Biochemist: The target is the flagellar biosynthesis protein FlgN from Clostridiaceae: MLLELKHIMEEEYTVLKKLLEALREQNRYLVRREAFNLDKIVKILEERSKNVALLEMKRRKLTKNRPMREIIEEAKDDNLKKIYEDIVEVLQKMQFQKDTNEALIKHGMIFTHQMLRALNPNVEAKTYNSIGRSR

The starting antibody Fv is: VH: QVQLVQSGAEVKKPGASVKVSCKASGYTFTEEYIHWVRQAPGQGLEWMGYIRPKNDYKSYHQNFKDRVTMTRDTSISTAYMELSRLRSDDTAVYYCARAKEDYFGDNPLDIWGQGTTVTVSS VL: DIVMSQSPSSLSASVGDRVTITCKSSQSVLNLLTGLNYLAWYQQKPGKSPKLLIYWADTRASGVPDRFSGSGSGTDFTLTISSLQPEDFATYYCQQSSSGITFGQGTKLEIK

The two are predicted to dock like this:
Amino acid sequence: MLLELKHIMEEEYTVLKKLLEALREQNRYLVRREAFNLDKIVKILEERSKNVALLEMKRRKLTKNRPMREIIEEAKDDNLKKIYEDIVEVLQKMQFQKDTNEALIKHGMIFTHQMLRALNPNVEAKTYNSIGRSR
Amino acid sequence: QVQLVQSGAEVKKPGASVKVSCKASGYTFTEEYIHWVRQAPGQGLEWMGYIRPKNDYKSYHQNFKDRVTMTRDTSISTAYMELSRLRSDDTAVYYCARAKEDYFGDNPLDIWGQGTTVTVSS
Amino acid sequence: DIVMSQSPSSLSASVGDRVTITCKSSQSVLNLLTGLNYLAWYQQKPGKSPKLLIYWADTRASGVPDRFSGSGSGTDFTLTISSLQPEDFATYYCQQSSSGITFGQGTKLEIK
């Protein structure tokens, strides 16, 4: 159980780092207003999020939904504790980057709505989505 | 046995403050969150905020942000909620509740204190 | 705030009945990184503190009888009591923890 748990968490950590990288790329595309790359990065974010969710389901099944802090205390295993702490750290960085990106998206949505209203008041149903292309 | 034991009932006048205590036992107080929830007579549950005892981090609901202070004393495993500038509509039962920490966010409120009745009347 | 709406506000039922209570959120409570719905159900009897029944939409808390079950995802959730017992007459609350914490207004279950 403990060896399999470490492997799942190591894999989760790897995918979380890739997800953080994608969030940082999303930030760059938002700042530079790169519409085609924004559509592309959204799909990458979705794919990597699904991978994290699958690994989380595996971890919870293996641990029978026990809190990781209890398992770490019982195992007294320095490698497991380090993997846990690394995951916590990357999640904190991801939350910060996600909040930053969401603020930029909301600013872009406000600008898009103002622009559409200035050009044609009757296009309320044709708003740009937050990531840049009208549908 | 995991328990949250709260201080006794309070009667206050408008404009006063009240400080409710919540003493934890049966688990490691610093490892889990403490939330505060109130319930006016005949009404539903209203979340007020939480404190993380490990590092004293706090998050308050906007409706209470200007009047509530949540603190803790880790040496006696006790959390506190202080509500200032009391009004008659602050009359309620105030609960503390534990949420177990995990790295993807709060777990549900699995252990509740017995409640503290605060009555605000002229 | 995510608004949580329960239905019905109250109902009367007999021992042995199957009871369903619904809860609807104003936005999804699904966490995409965990695949979990951050939705809980609580039971509260008069003069008592709430008791956790269900968390993550469908997971029973320790010591909760099998007759209690939760289901749903995203914005629409259901608590089911499969065969009502005398001790089940109480008020039931749903609660989201996806963005802050908000409770439904409650559903009072009374004996017929």

How does it sit?

Structural biologist: All structures and outcomes here are a model's predictions, and real binding may differ. Numbering is sequential along each chain; binder residues are marked VH or VL, and the rest are FlgN's.

The site is mostly helical. In CDR-H3, VH Y103 nestles among R59, M68, Y84, I87 and L91, while VH F104 meets V52, E56 and L91. VH E31 and VH E101 form salt bridges with R69. In CDR-L1, VL L33 covers S49 and V52, and VL L36 rests against R60.

Biochemist: Each design is compared with the best so far, the parent. What does L to Y at VL position 36 do?

Structural biologist: Predicted affinity falls sharply. Leucine lies against R60, and a bulkier ring may not fit there, though no reliable pose emerges to show this.

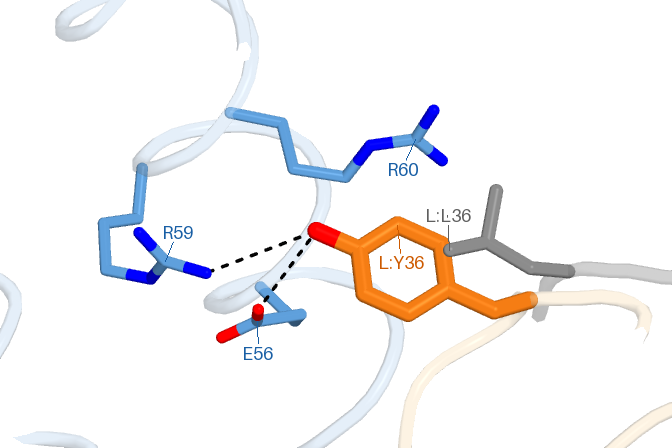
L to Y at VL position 36 near E56, R59 and R60, with the old side chain gray, the new orange and target residues blue. Throughout, dashed lines are the polar contacts of just the one model drawn; the text counts only contacts that most of the models share.

Biochemist: And L to D at both VL positions 33 and 36?

Structural biologist: That ranks worse, and its placement is uncertain. Short, charged aspartates probably replace the leucines' nonpolar contact with S49, V52 and R60 poorly, despite R60's positive charge.

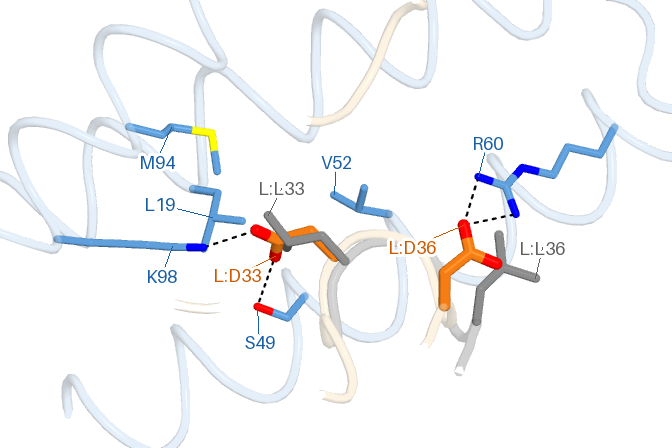
L to D at VL positions 33 and 36, with S49, V52 and R60.

Biochemist: S to V at VL position 98, with I to Y at VL position 101?

Structural biologist: Predicted binding is improved, and this becomes the parent. Neither CDR-L3 position touches FlgN consistently before or after, so the contacts leave the gain unexplained.

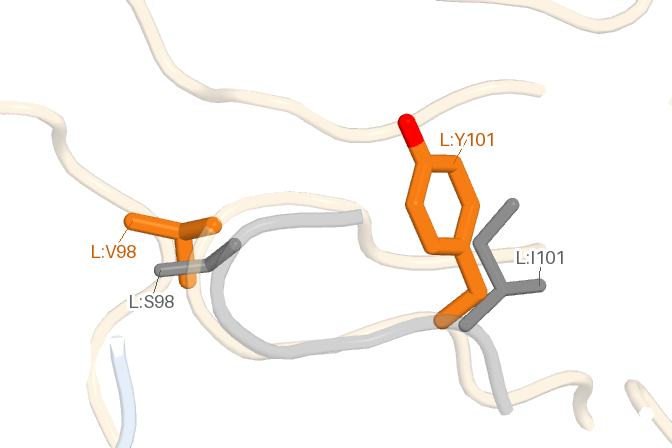
S to V at VL position 98 and I to Y at 101, with no target residue close enough to draw.

Biochemist: What about Y to R at VH position 103?

Structural biologist: It is far less likely to bind, by the model, and has no dependable pose. Tyrosine fills a largely hydrophobic patch and hydrogen-bonds to R59; arginine would presumably bury a positive charge beside that residue.

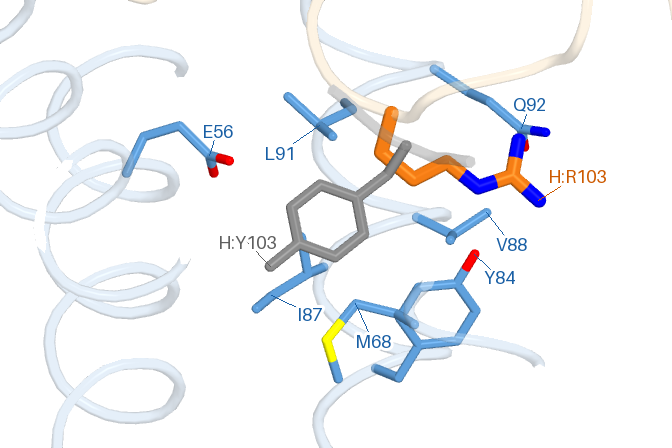
Y to R at VH position 103, among M68, Y84, I87 and L91.

Biochemist: K to N at VH position 100, plus Y to G at VH position 103?

Structural biologist: This ranks far worse and cannot be placed reliably. It removes both the lysine that pairs with E70 and the tyrosine ring, so either loss could contribute.

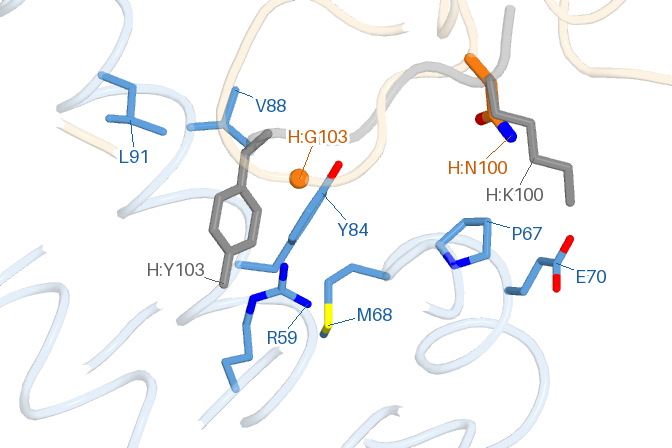
K to N at VH position 100 and Y to G at 103, with M68, E70 and Y84.

Biochemist: E to D at VH positions 31 and 32, with G to M at VL position 35?

Structural biologist: The design is superior by the score, and all three carry forward. The shorter acids keep their salt bridges to R69, while methionine grazes M57 as well as A53. VH D102 gains a hydrogen bond to R69's backbone, although VH Y103 loses L91. No single mutation can take the credit.

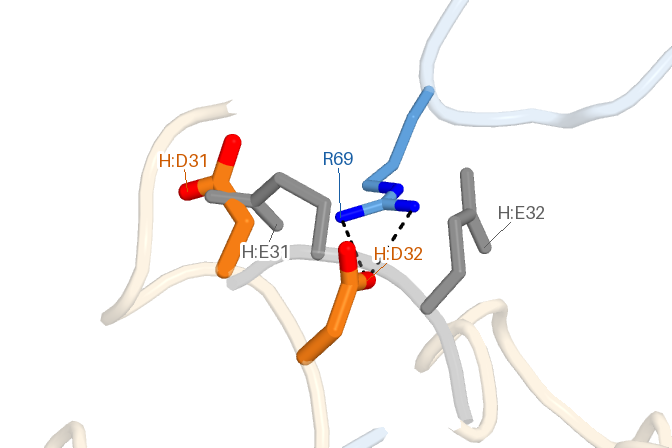
E to D at VH positions 31 and 32, beside R69.

Biochemist: E to Q at VH position 101?

Structural biologist: Predicted affinity rises, giving a new parent. Glutamine keeps the V88 contact and the backbone hydrogen bond with R69, and adds another with Y84. With other acids already around R69, a neutral amide may be easier to bury.

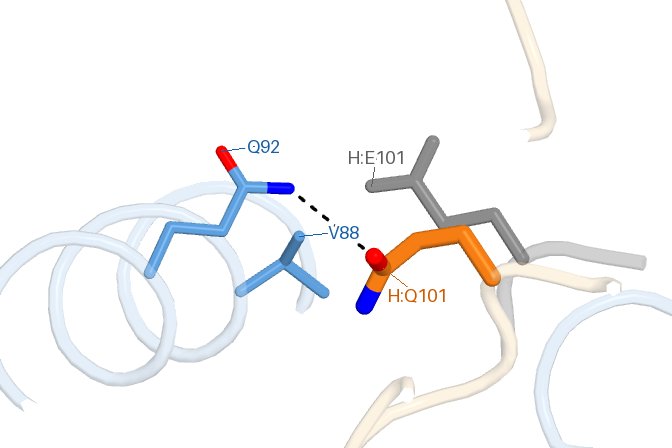
E to Q at VH position 101, near V88 and Q92.

Biochemist: D to E at VH position 31, together with Y to R at VH position 103?

Structural biologist: Predicted binding is greatly reduced, with no trustworthy pose. Glutamate could still pair with R69, so suspicion falls on arginine, already costly alone. It replaces a tyrosine that now hydrogen-bonds to E12.

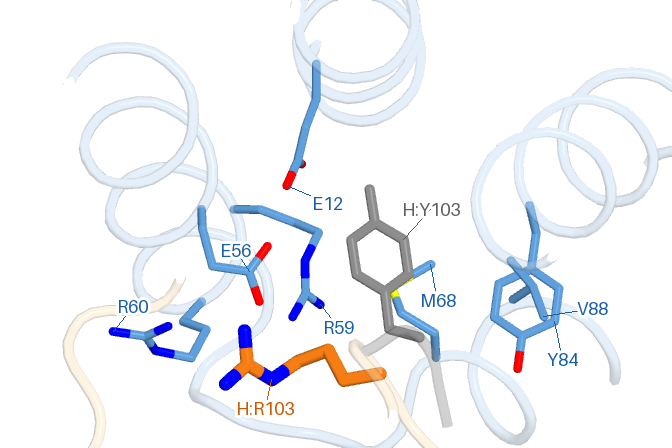
Y to R at VH position 103, laid onto the parent's pose near E12, R59 and Y84.

Biochemist: How about D to W at VH position 32, Y to N at VH position 103 and L to E at VL position 36?

Structural biologist: That is far inferior by the score, and its pose is unresolved. It gives up an R69 salt bridge, the central ring and the leucine against R60, whose costs cannot be separated.

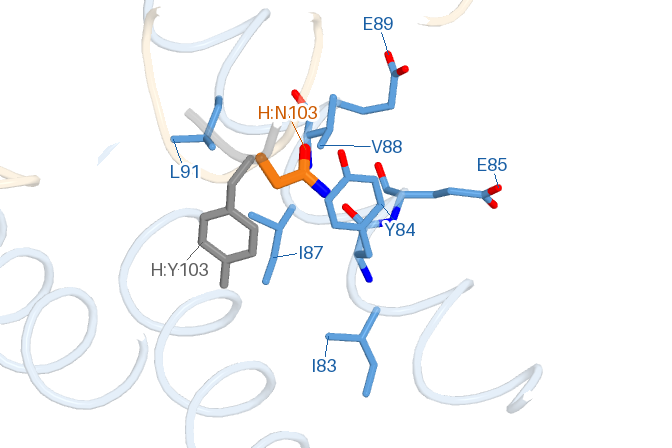
Y to N at VH position 103, laid onto the parent's pose near Y84, I87 and V88.

Biochemist: Y to F at VH position 103, with L to I at VL position 36?

Structural biologist: It ranks worse. Phenylalanine keeps most ring contacts and isoleucine still meets R60, but the pose moves and the hydrogen bonds with E12 and Y84 disappear. The hydroxyl probably matters, though isoleucine's branching may too.

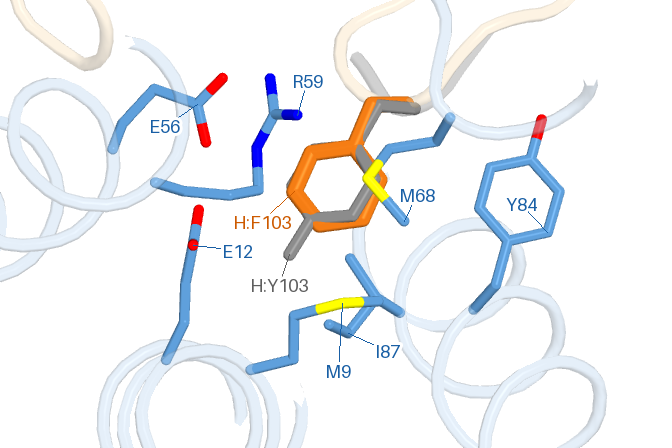
Y to F at VH position 103, with E12, M68 and Y84.

Biochemist: Q to N at VH position 101, and F to H at VH position 104?

Structural biologist: Predicted affinity falls steeply, and the model settles on no clear arrangement. Asparagine may fall short of V88, and the more polar histidine may suit L91 poorly.

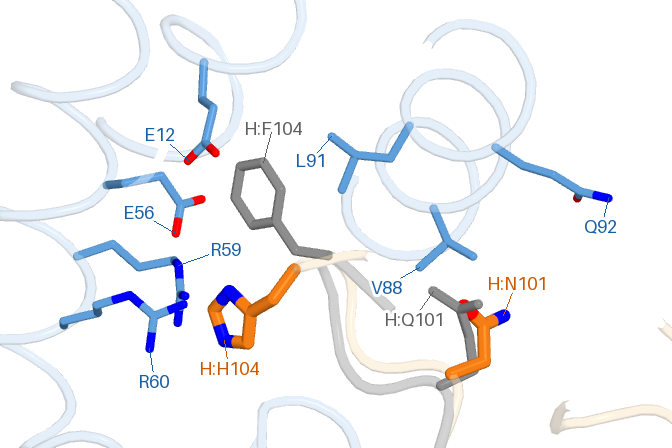
Q to N at VH position 101 and F to H at 104, with E56, V88 and L91.

Biochemist: Y to W at VH position 33, with D to L at VH position 102?

Structural biologist: This ranks much worse. In an altered pose, tryptophan touches Q92 without tyrosine's hydrogen bond. Leucine cannot reproduce aspartate's hydrogen bonds to the M68 and R69 backbone, and finds no lasting contact.

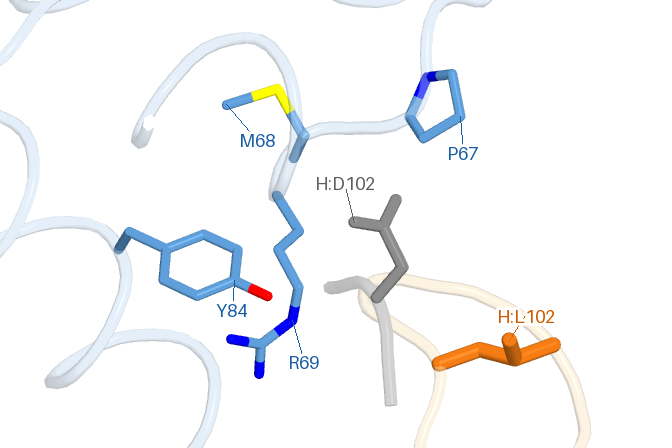
D to L at VH position 102, near P67, M68 and R69.

Biochemist: Y to R at VH position 33, with L to F at VL position 33?

Structural biologist: By the model, it is much less likely to bind. Phenylalanine adds contact with A53, but arginine loses Q92. The binder shifts, and VH Q101 and VH D102 lose their hydrogen bonds with R69, which may outweigh the added packing.

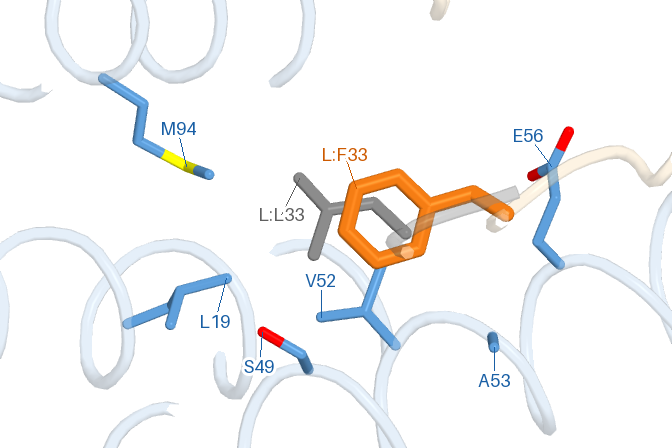
L to F at VL position 33, with S49, V52 and A53.

Biochemist: D to E at VH position 31, and G to P at VH position 105?

Structural biologist: It ranks better, and both mutations are kept. The restored glutamate lies along R69 and retains the salt bridge. Proline meets L91 and Q95, where glycine has no consistent contact, and may also stiffen the loop.

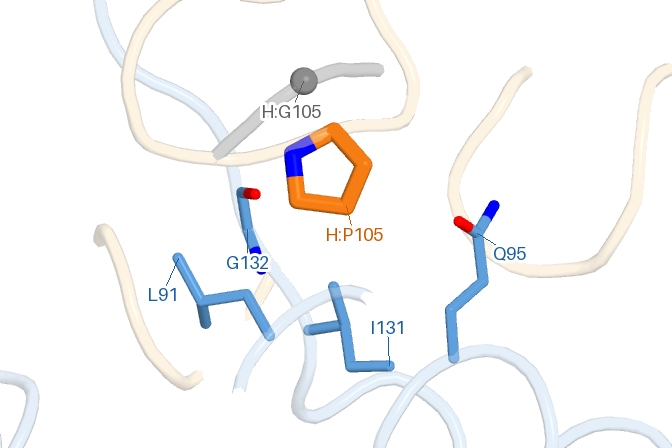
G to P at VH position 105, beside L91 and Q95.

Biochemist: F to Q at VH position 104?

Structural biologist: Predicted binding is reduced. Glutamine hydrogen-bonds to E56, but the ring's packing against E56 and L91 goes and the pose changes. Nonpolar coverage seems worth more here than that bond.

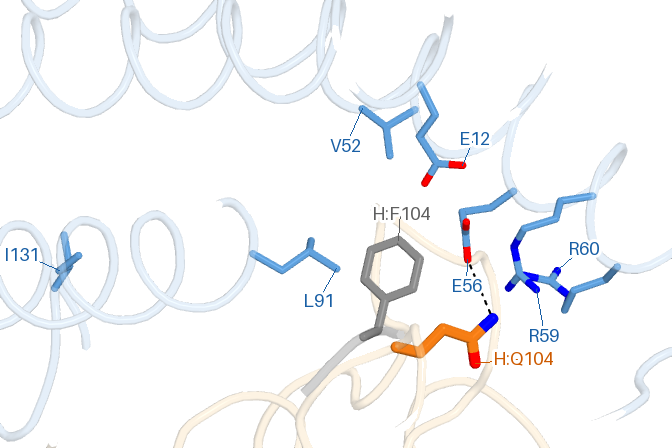
F to Q at VH position 104, with V52, E56 and L91.

Biochemist: D to Y at VH position 32, plus K to Q at VH position 100?

Structural biologist: By the score, it is far inferior. Glutamine reaches P67, but tyrosine forfeits the R69 salt bridge. As the binder moves, VH R52 loses its salt bridge with E89, and VH Q101 loses its hold on R69 and V88.

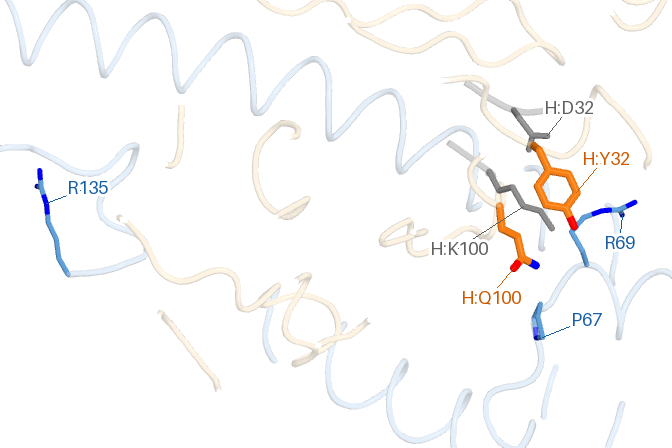
D to Y at VH position 32 and K to Q at 100, near P67 and R69.

Biochemist: Y to F at VH position 50, D to G at VH position 102 and L to V at VL position 32?

Structural biologist: Predicted affinity falls a long way. VH Y50 and VL L32 only brush FlgN in the parent, so the likeliest cause is losing aspartate's bonds to the M68 and R69 backbone. The pose also moves, separating VH R52 from E89.

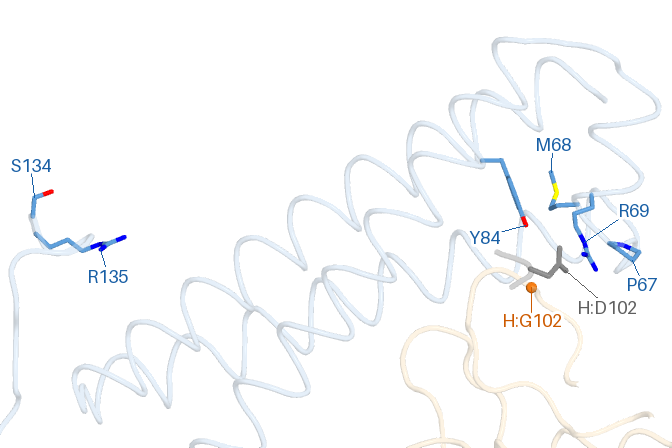
D to G at VH position 102, with M68, R69 and Y84.

Biochemist: Which design is best overall?

Structural biologist: The one that introduces VH P105, which ranks far better than the start: VH: QVQLVQSGAEVKKPGASVKVSCKASGYTFTEDYIHWVRQAPGQGLEWMGYIRPKNDYKSYHQNFKDRVTMTRDTSISTAYMELSRLRSDDTAVYYCARAKQDYFPDNPLDIWGQGTTVTVSS VL: DIVMSQSPSSLSASVGDRVTITCKSSQSVLNLLTMLNYLAWYQQKPGKSPKLLIYWADTRASGVPDRFSGSGSGTDFTLTISSLQPEDFATYYCQQSVSGYTFGQGTKLEIK

In VH it carries E to D at position 32, E to Q at 101 and G to P at 105. In VL it carries G to M at position 35, S to V at 98 and I to Y at 101. Its interface is predicted with confidence.

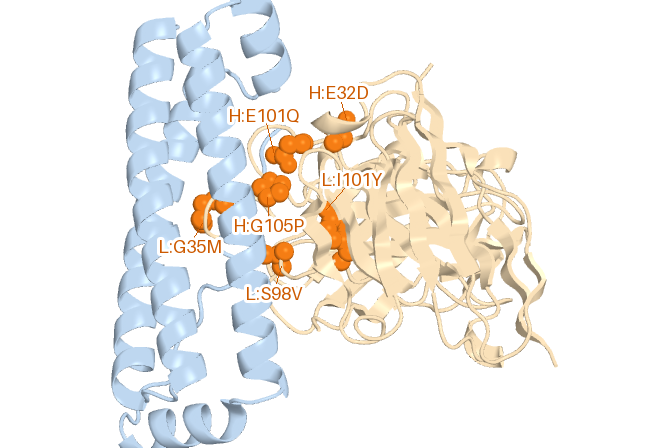
The final complex, with FlgN pale blue, the binder pale orange and side chains that differ from the start as orange spheres.

Biochemist: So what does this target want from a binder?

Structural biologist: The predictions favor an aromatic CDR-H3 core: VH Y103 against M68, Y84 and I87 while hydrogen-bonding to E12, and VH F104 against E56 and L91. Around it they favor neutral VH Q101, VH D102 to grip the backbone of M68 and R69, and probably VH P105. Acids at VH positions 31 and 32 complement R69, VH Y33 and VH R52 meet Q92, and leucines at VL positions 33 and 36 cover V52 and R60.

They argue against replacing either core ring with a polar or charged side chain, or putting tyrosine at VL position 36. Judging from combined mutations, they also disfavor acids in place of those leucines and removal of the aspartates at VH positions 32 and 102.